# Design review: a nanobody against a Prevotellaceae ribosomal subunit interface protein

Target, the ribosomal subunit interface protein from Prevotellaceae (possibly one domain of it): MEFKLKTNKFTATDKLVAYVEKKVAKLEKHDAVQRVELTLEVVKPETSKNKEARLNVVVAGRTIHAEKIADTFEEAVDLCVDVARRELAENKENHS

Starting nanobody, numbered sequentially along the chain: EVQLVESGGGLVQAGGSLRLSCVASGIGEYTFSRAWYRQPPGNERDWVATIGFGKTEYADSVKGRFTVSRDNAKNTLYLQMNSLEPEDTATYYCWDKFNKIWGQGTLVTVSS

The two are predicted to dock like this:
Amino acid sequence: MEFKLKTNKFTATDKLVAYVEKKVAKLEKHDAVQRVELTLEVVKPETSKNKEARLNVVVAGRTIHAEKIADTFEEAVDLCVDVARRELAENKENHS
Amino acid sequence: EVQLVESGGGLVQAGGSLRLSCVASGIGEYTFSRAWYRQPPGNERDWVATIGFGKTEYADSVKGRFTVSRDNAKNTLYLQMNSLEPEDTATYYCWDKFNKIWGQGTLVTVSS
Repeated sequence: MEFKLKTNKFTATDKLVAYVEKKVAKLEKHDAVQRVELTLEVVKPETSKNKEARLNVVVAGRTIHAEKIADTFEEAVDLCVDVARRELAENKENHS
Repeated sequence: EVQLVESGGGLVQAGGSLRLSCVASGIGEYTFSRAWYRQPPGNERDWVATIGFGKTEYADSVKGRFTVSRDNAKNTLYLQMNSLEPEDTATYYCWDKFNKIWGQGTLVTVSS
């Protein structure tokens, strides 16, 4: 499994990068996963709940996409990873 | 959009140490799976070490002597080479697994 993190309009701290790496690594146990791309962005900077995560998980023949906004990037990433894990379980059942 | 540039190669006596650097250029992009390879004179390019997802793996011939590390702030991969032997003489290449790109290489010569 290959992983890329992209940050838009901000610089990620080492703590955030480590958190992201740890959470995305949970997808590695799904053998169907070929590539993971995560984009983090501050959206509407004058508002609360403005940390967006966009996750793409590439498997054979399709891409799983999740997009979440939260108060922190860590929460947005957690929500995205949870969506991807659920869909990987369903995809395994349908595309063996 | 990502370019890799290796540096830190040179001439060193057996038993010495060198640290190689691989700087990745790219706007707001972090890749997590990179590797070091080396090509001894007149030979094929051989795998040396890989870093990804908090894991490091090493070829048996370099275990205990070489260490990979990463500096996210500089988008730089390092290869710390200790206890160098003449057999370590090679051009060392950085590989980015996500982008499938090589650096230009940096020459390491270990003298007796």

All structures and outcomes here are computed predictions, not measurements.

Design 1. With G28M and F53L, the binder is predicted to bind more loosely than the starting design. Originally, Gly28 in CDR1 makes a backbone hydrogen bond with target Thr7, and Phe53 in CDR2 rests against target Met1, Phe3, Glu21 and Ala25. The mutant has no reliable modelled pose, so the cause is unclear. The starting design stays.

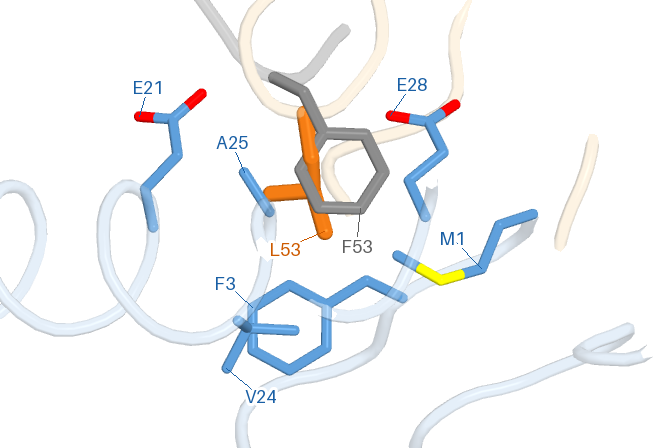
F53L near target Met1, Phe3, Glu21 and Ala25, with the old side chain gray, the new one orange and target residues blue. Throughout, dashed lines are the polar contacts of just the one model drawn; the text goes by what most predictions agree on, which may be fewer bonds.

Design 2. After G28K, F32M and F98I, modelled binding falls sharply. Phe32 in CDR1 normally lies between the target's first strand (Phe3, Leu5) and its helix (Val17, Glu21). Phe98 in CDR3 covers target Glu2, Phe3, Lys4, Arg35 and Glu37. Losing both broad rings may be costly, but the mutant cannot be placed with confidence and is dropped.

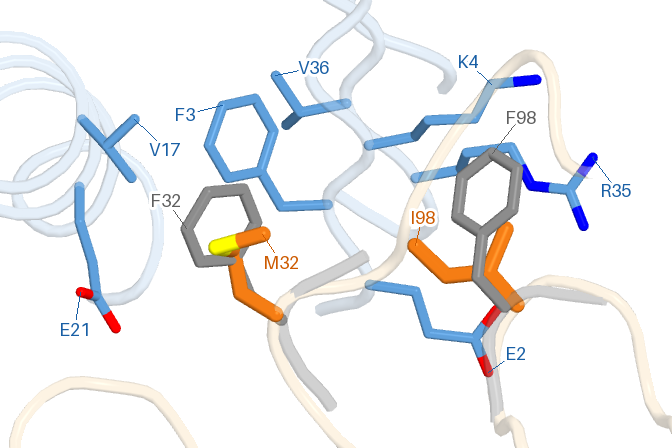
F32M and F98I, laid onto the earlier pose, near target Phe3, Val17, Glu21 and Arg35.

Design 3. My read of the prediction for Y30I and K100R is a gain in affinity. Ile30 keeps the backbone bond and packing with target Leu5, and trades Thr7 for Val17, a hydrophobic partner that plausibly suits it. In CDR3, Lys100 only grazes target Glu2 and Arg100 finds no stable partner, while binder Lys97 now touches Glu2. This becomes the best design so far, and both mutations carry forward.

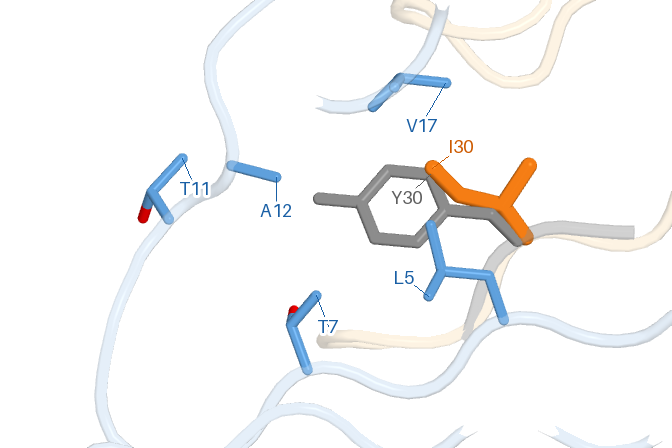
Y30I beside target Leu5, Thr7 and Val17.

Design 4. Under I30V and T31L, the interface is expected to become much weaker. Valine shortens the side chain that reaches target Leu5 and Val17, and leucine replaces a small polar residue lying against target Lys4. Either could matter, and no dependable pose emerges to tell them apart. Design 3 stays.

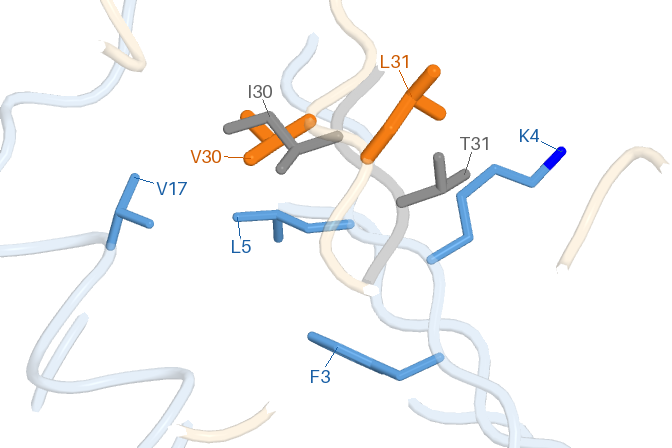
I30V and T31L near target Phe3, Lys4, Leu5 and Val17.

Design 5. With F53I and G54T, predicted binding is tighter than for the best design so far. Ile53 keeps target Met1, Phe3 and Ala25 but gives up Val24. Where Gly54 has no lasting contact, Thr54 meets Ala25 and hydrogen-bonds to Glu28 on the target helix. That added grip may outweigh the packing lost by binder Ile30 on Leu5 and Lys97 on Glu2. Both mutations are kept.

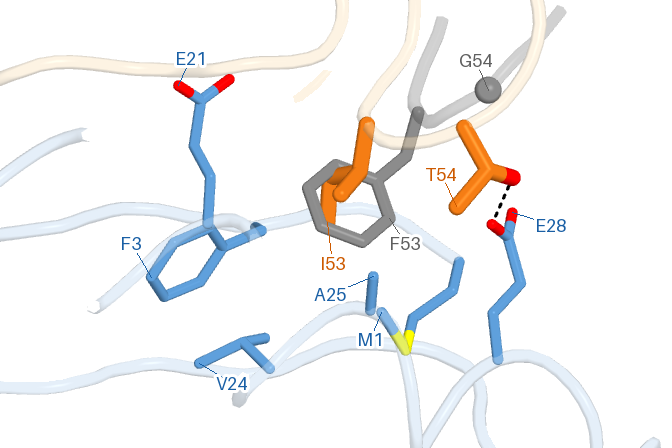
F53I and G54T near target Met1, Phe3, Ala25 and Glu28.

Design 6. Per the model, I30F and R100K move binding downward. Phe30 keeps the backbone bond to target Leu5 and the Val17 contact, and restores packing on Leu5. However, Arg100 forms a salt bridge with target Glu2 in design 5, which Lys100 does not reproduce, and binder Thr54 leaves Ala25. Those losses may explain the decline. Design 5 stays.

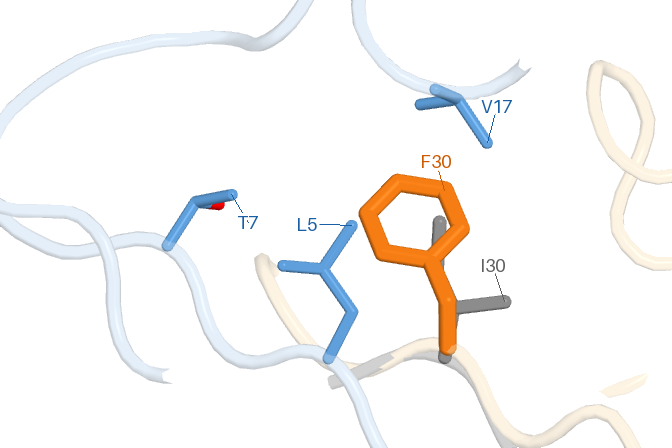
I30F beside target Leu5, Thr7 and Val17.

Design 7. For T31Y and I53T, the prediction points to a large loss in affinity. Tyr31 touches target Lys4 just as threonine does. Thr53 keeps Met1 and Phe3 and gains a hydrogen bond to target Glu28, but loses Ala25, while binder Ser33 loses Glu2. A polar group may be a poor trade in this largely hydrophobic patch, though Tyr31 could also be responsible. Neither is kept.

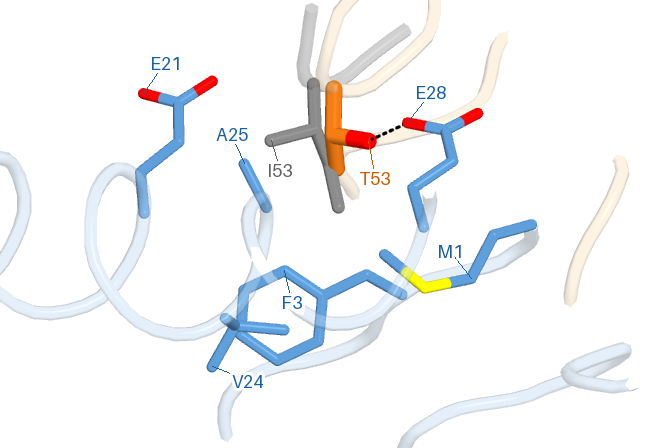
I53T near target Met1, Phe3, Ala25 and Glu28.

Design 8. I30D and F98Y are expected to weaken the interface greatly. Aspartate puts a charge where isoleucine meets target Val17, and tyrosine adds a hydroxyl to the ring covering the target's strands near Arg35 and Glu37. A partly buried charge is a plausible penalty, but the pose is too uncertain to confirm it. Design 5 stays.

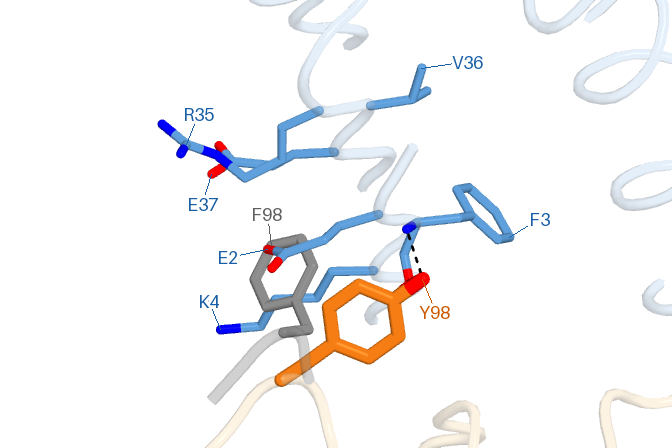
F98Y near target Glu2, Lys4, Arg35 and Glu37.

Design 9. With G28R and F98I, the binder is predicted to be far looser. Arginine adds bulk and charge at the backbone link to target Thr7, and isoleucine removes the flat ring lying across the strands. As in design 2, which also changes both positions, no trustworthy pose results. Both are dropped.

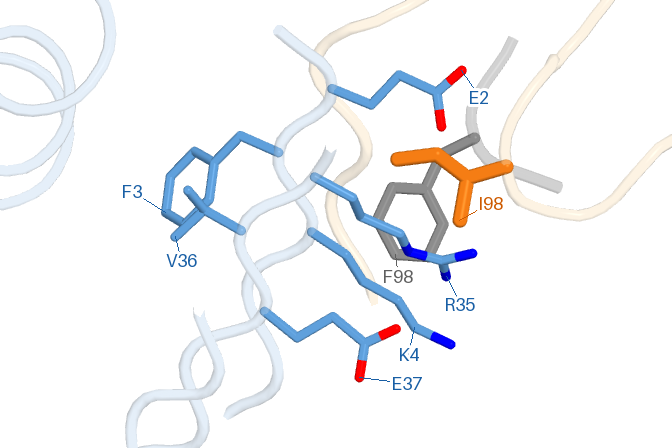
F98I near target Glu2, Phe3, Lys4 and Arg35.

Design 10. After E29M and F32V, modelled binding drops steeply. Methionine removes the negative charge beside target Lys6, and valine is probably too short to span from target Phe3 to the helix as Phe32 does. The model cannot settle on a pose, so both explanations are inferences. Design 5 stays.

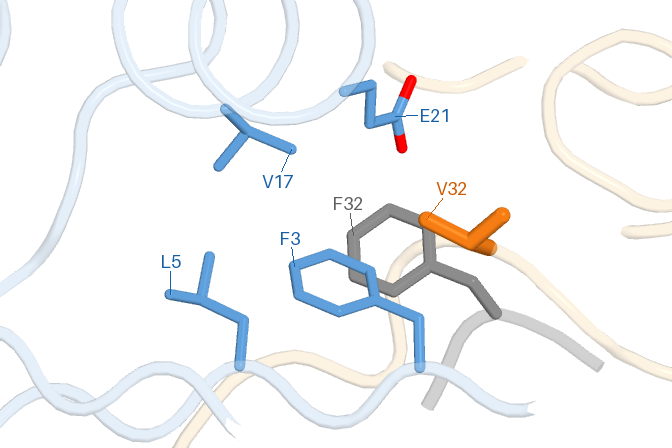
F32V near target Phe3, Leu5, Val17 and Glu21.

Design 11. I read the prediction for I30K, T31I and R100L as a large loss in affinity. Lys30 keeps its backbone bond to target Leu5 and packs there, but leaves Val17. Ile31 loses Lys4 and only brushes Phe3, and Leu100 cannot form the Glu2 salt bridge. New bonds from binder Glu29 to target Lys6 and from binder Ser33 to target Phe3 apparently do not compensate. None is kept.

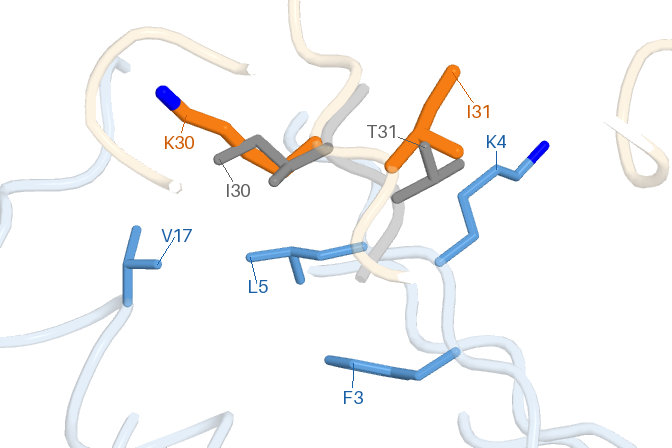
I30K and T31I near target Phe3, Lys4, Leu5 and Val17.

Design 12. Under E29W, F32M and I53V, the predicted interface becomes much weaker. The mutations remove the acid beside target Lys6, the ring between strand and helix, and part of the side chain against target Met1, Phe3 and Ala25. With no credible pose, their effects cannot be separated. Design 5 stays.

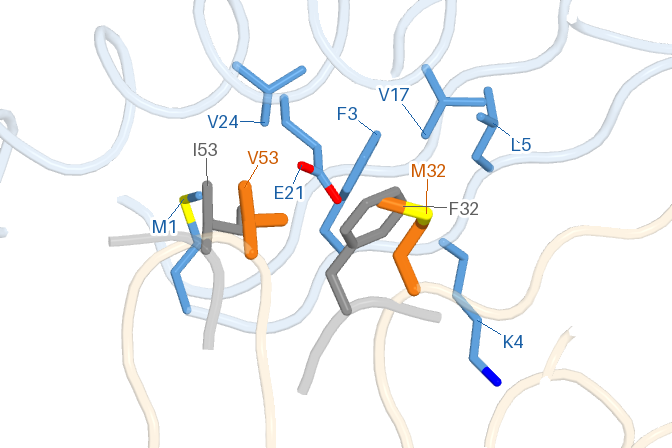
I53V and F32M near target Met1, Phe3, Val17 and Glu21.

Design 13. G28S with F32L is predicted to bind far more loosely. Both are modest substitutions, and the pose is again unresolved. Glycine may permit a backbone shape needed beside target Thr7, or leucine may fail to match the ring's fit against target Phe3 and Glu21. Both are dropped.

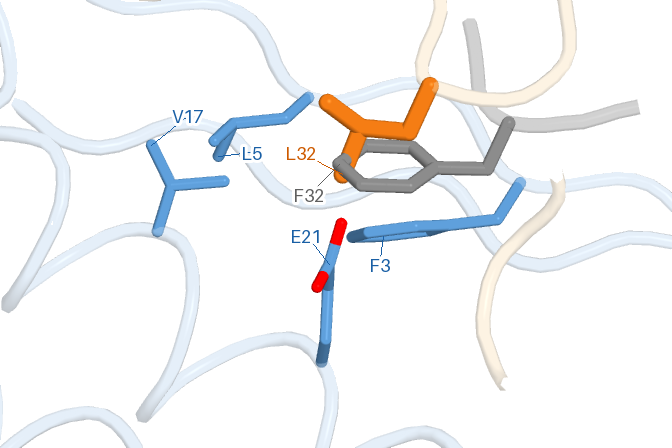
F32L near target Phe3, Leu5, Val17 and Glu21.

Design 14. Per the model, F32Y, R34K and I53L move binding upward. Tyr32 keeps the backbone bond to target Phe3 and the packing on Phe3 and Glu21. It gives up Leu5 and Val17 but hydrogen-bonds to Glu21, whose salt bridge with binder Arg70 disappears. Leu53 trades target Met1 for Glu21 and Val24, and position 34 has no consistent contact before or after. A better fit to the helix may explain the gain, and all three mutations carry forward.

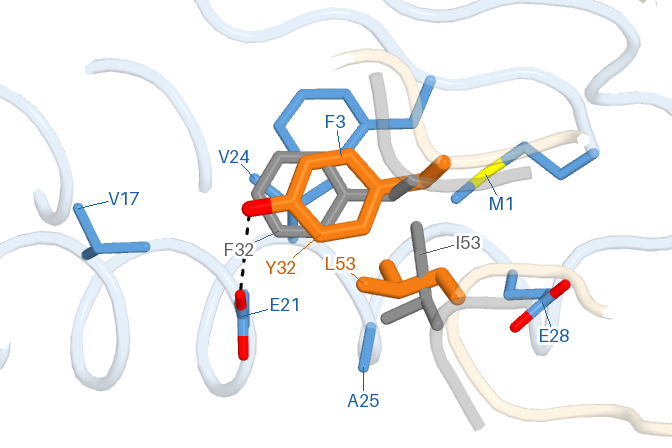
I53L and F32Y near target Phe3, Glu21, Val24 and Ala25.

Design 15. For G28Y and Y32I, my read is a large loss in predicted affinity. Tyr28 keeps the backbone bond to target Thr7 and adds packing on Lys9 and Phe10. Ile32 holds Phe3 but loses Glu21 entirely, while binder Ile30 leaves Val17 and Leu53 leaves Phe3. Salt bridges return from binder Glu29 to target Lys4 and binder Arg70 to target Glu21, but seemingly cannot replace that packing. Design 14 stays.

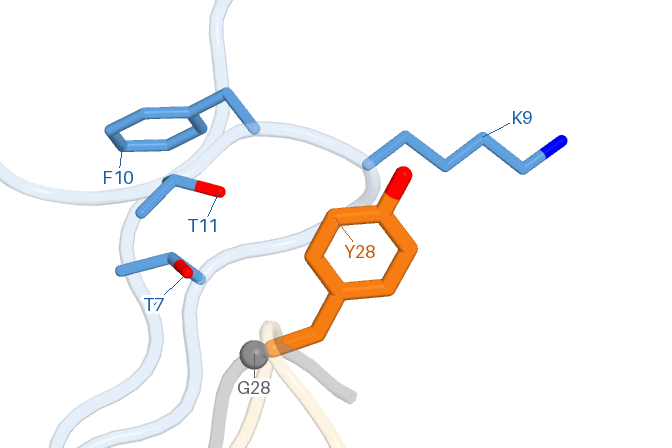
G28Y beside target Thr7, Lys9 and Phe10.

Design 16. Under S33N and T54V, the interface is expected to be about as strong as in the best design so far. Asn33 keeps serine's contacts with target Met1 and Glu2 and adds a hydrogen bond to the Phe3 backbone. Val54 still touches target Glu28 but loses that hydrogen bond and the Ala25 contact. The changes may cancel, or both may be minor. Neither is kept.

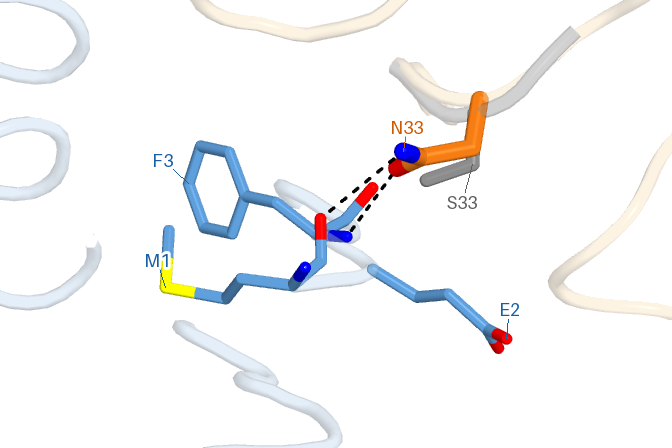
S33N beside target Met1, Glu2 and Phe3.

Design 14 is the best overall. It carries Y30I, F32Y, R34K, F53L, G54T and K100R, has a confidently modelled interface, and is predicted to bind far better than the start.

Final sequence: EVQLVESGGGLVQAGGSLRLSCVASGIGEITYSKAWYRQPPGNERDWVATIGLTKTEYADSVKGRFTVSRDNAKNTLYLQMNSLEPEDTATYYCWDKFNRIWGQGTLVTVSS

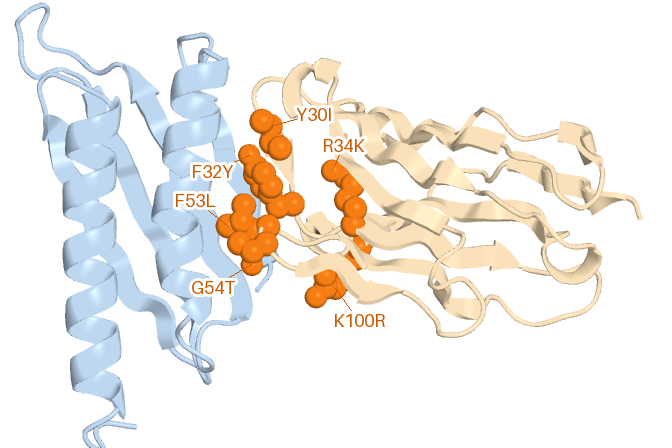
The final complex, with the target pale blue, the binder pale orange and side chains that differ from the start as orange spheres.

The predictions favor a binder that pairs its backbone with the target's first strand, through binder positions 28, 30 and 32, while reaching across to the helix. Position 32 appears to need an aromatic ring, with tyrosine also able to bond to target Glu21. Hydrophobic Ile30 suits target Val17, and leucine or isoleucine at 53 suits the patch around target Phe3 and Ala25, although both also appear or are altered in designs that fare worse. Phe98 covers the strands, while Thr54 and Arg100 offer polar partners to target Glu28 and Glu2.

The predictions disfavor non-aromatic residues at 32, charge at 30, a small polar residue at 53, and replacing Gly28, Glu29, Thr31 or Phe98. Every design combines mutations, so these are patterns rather than isolated effects.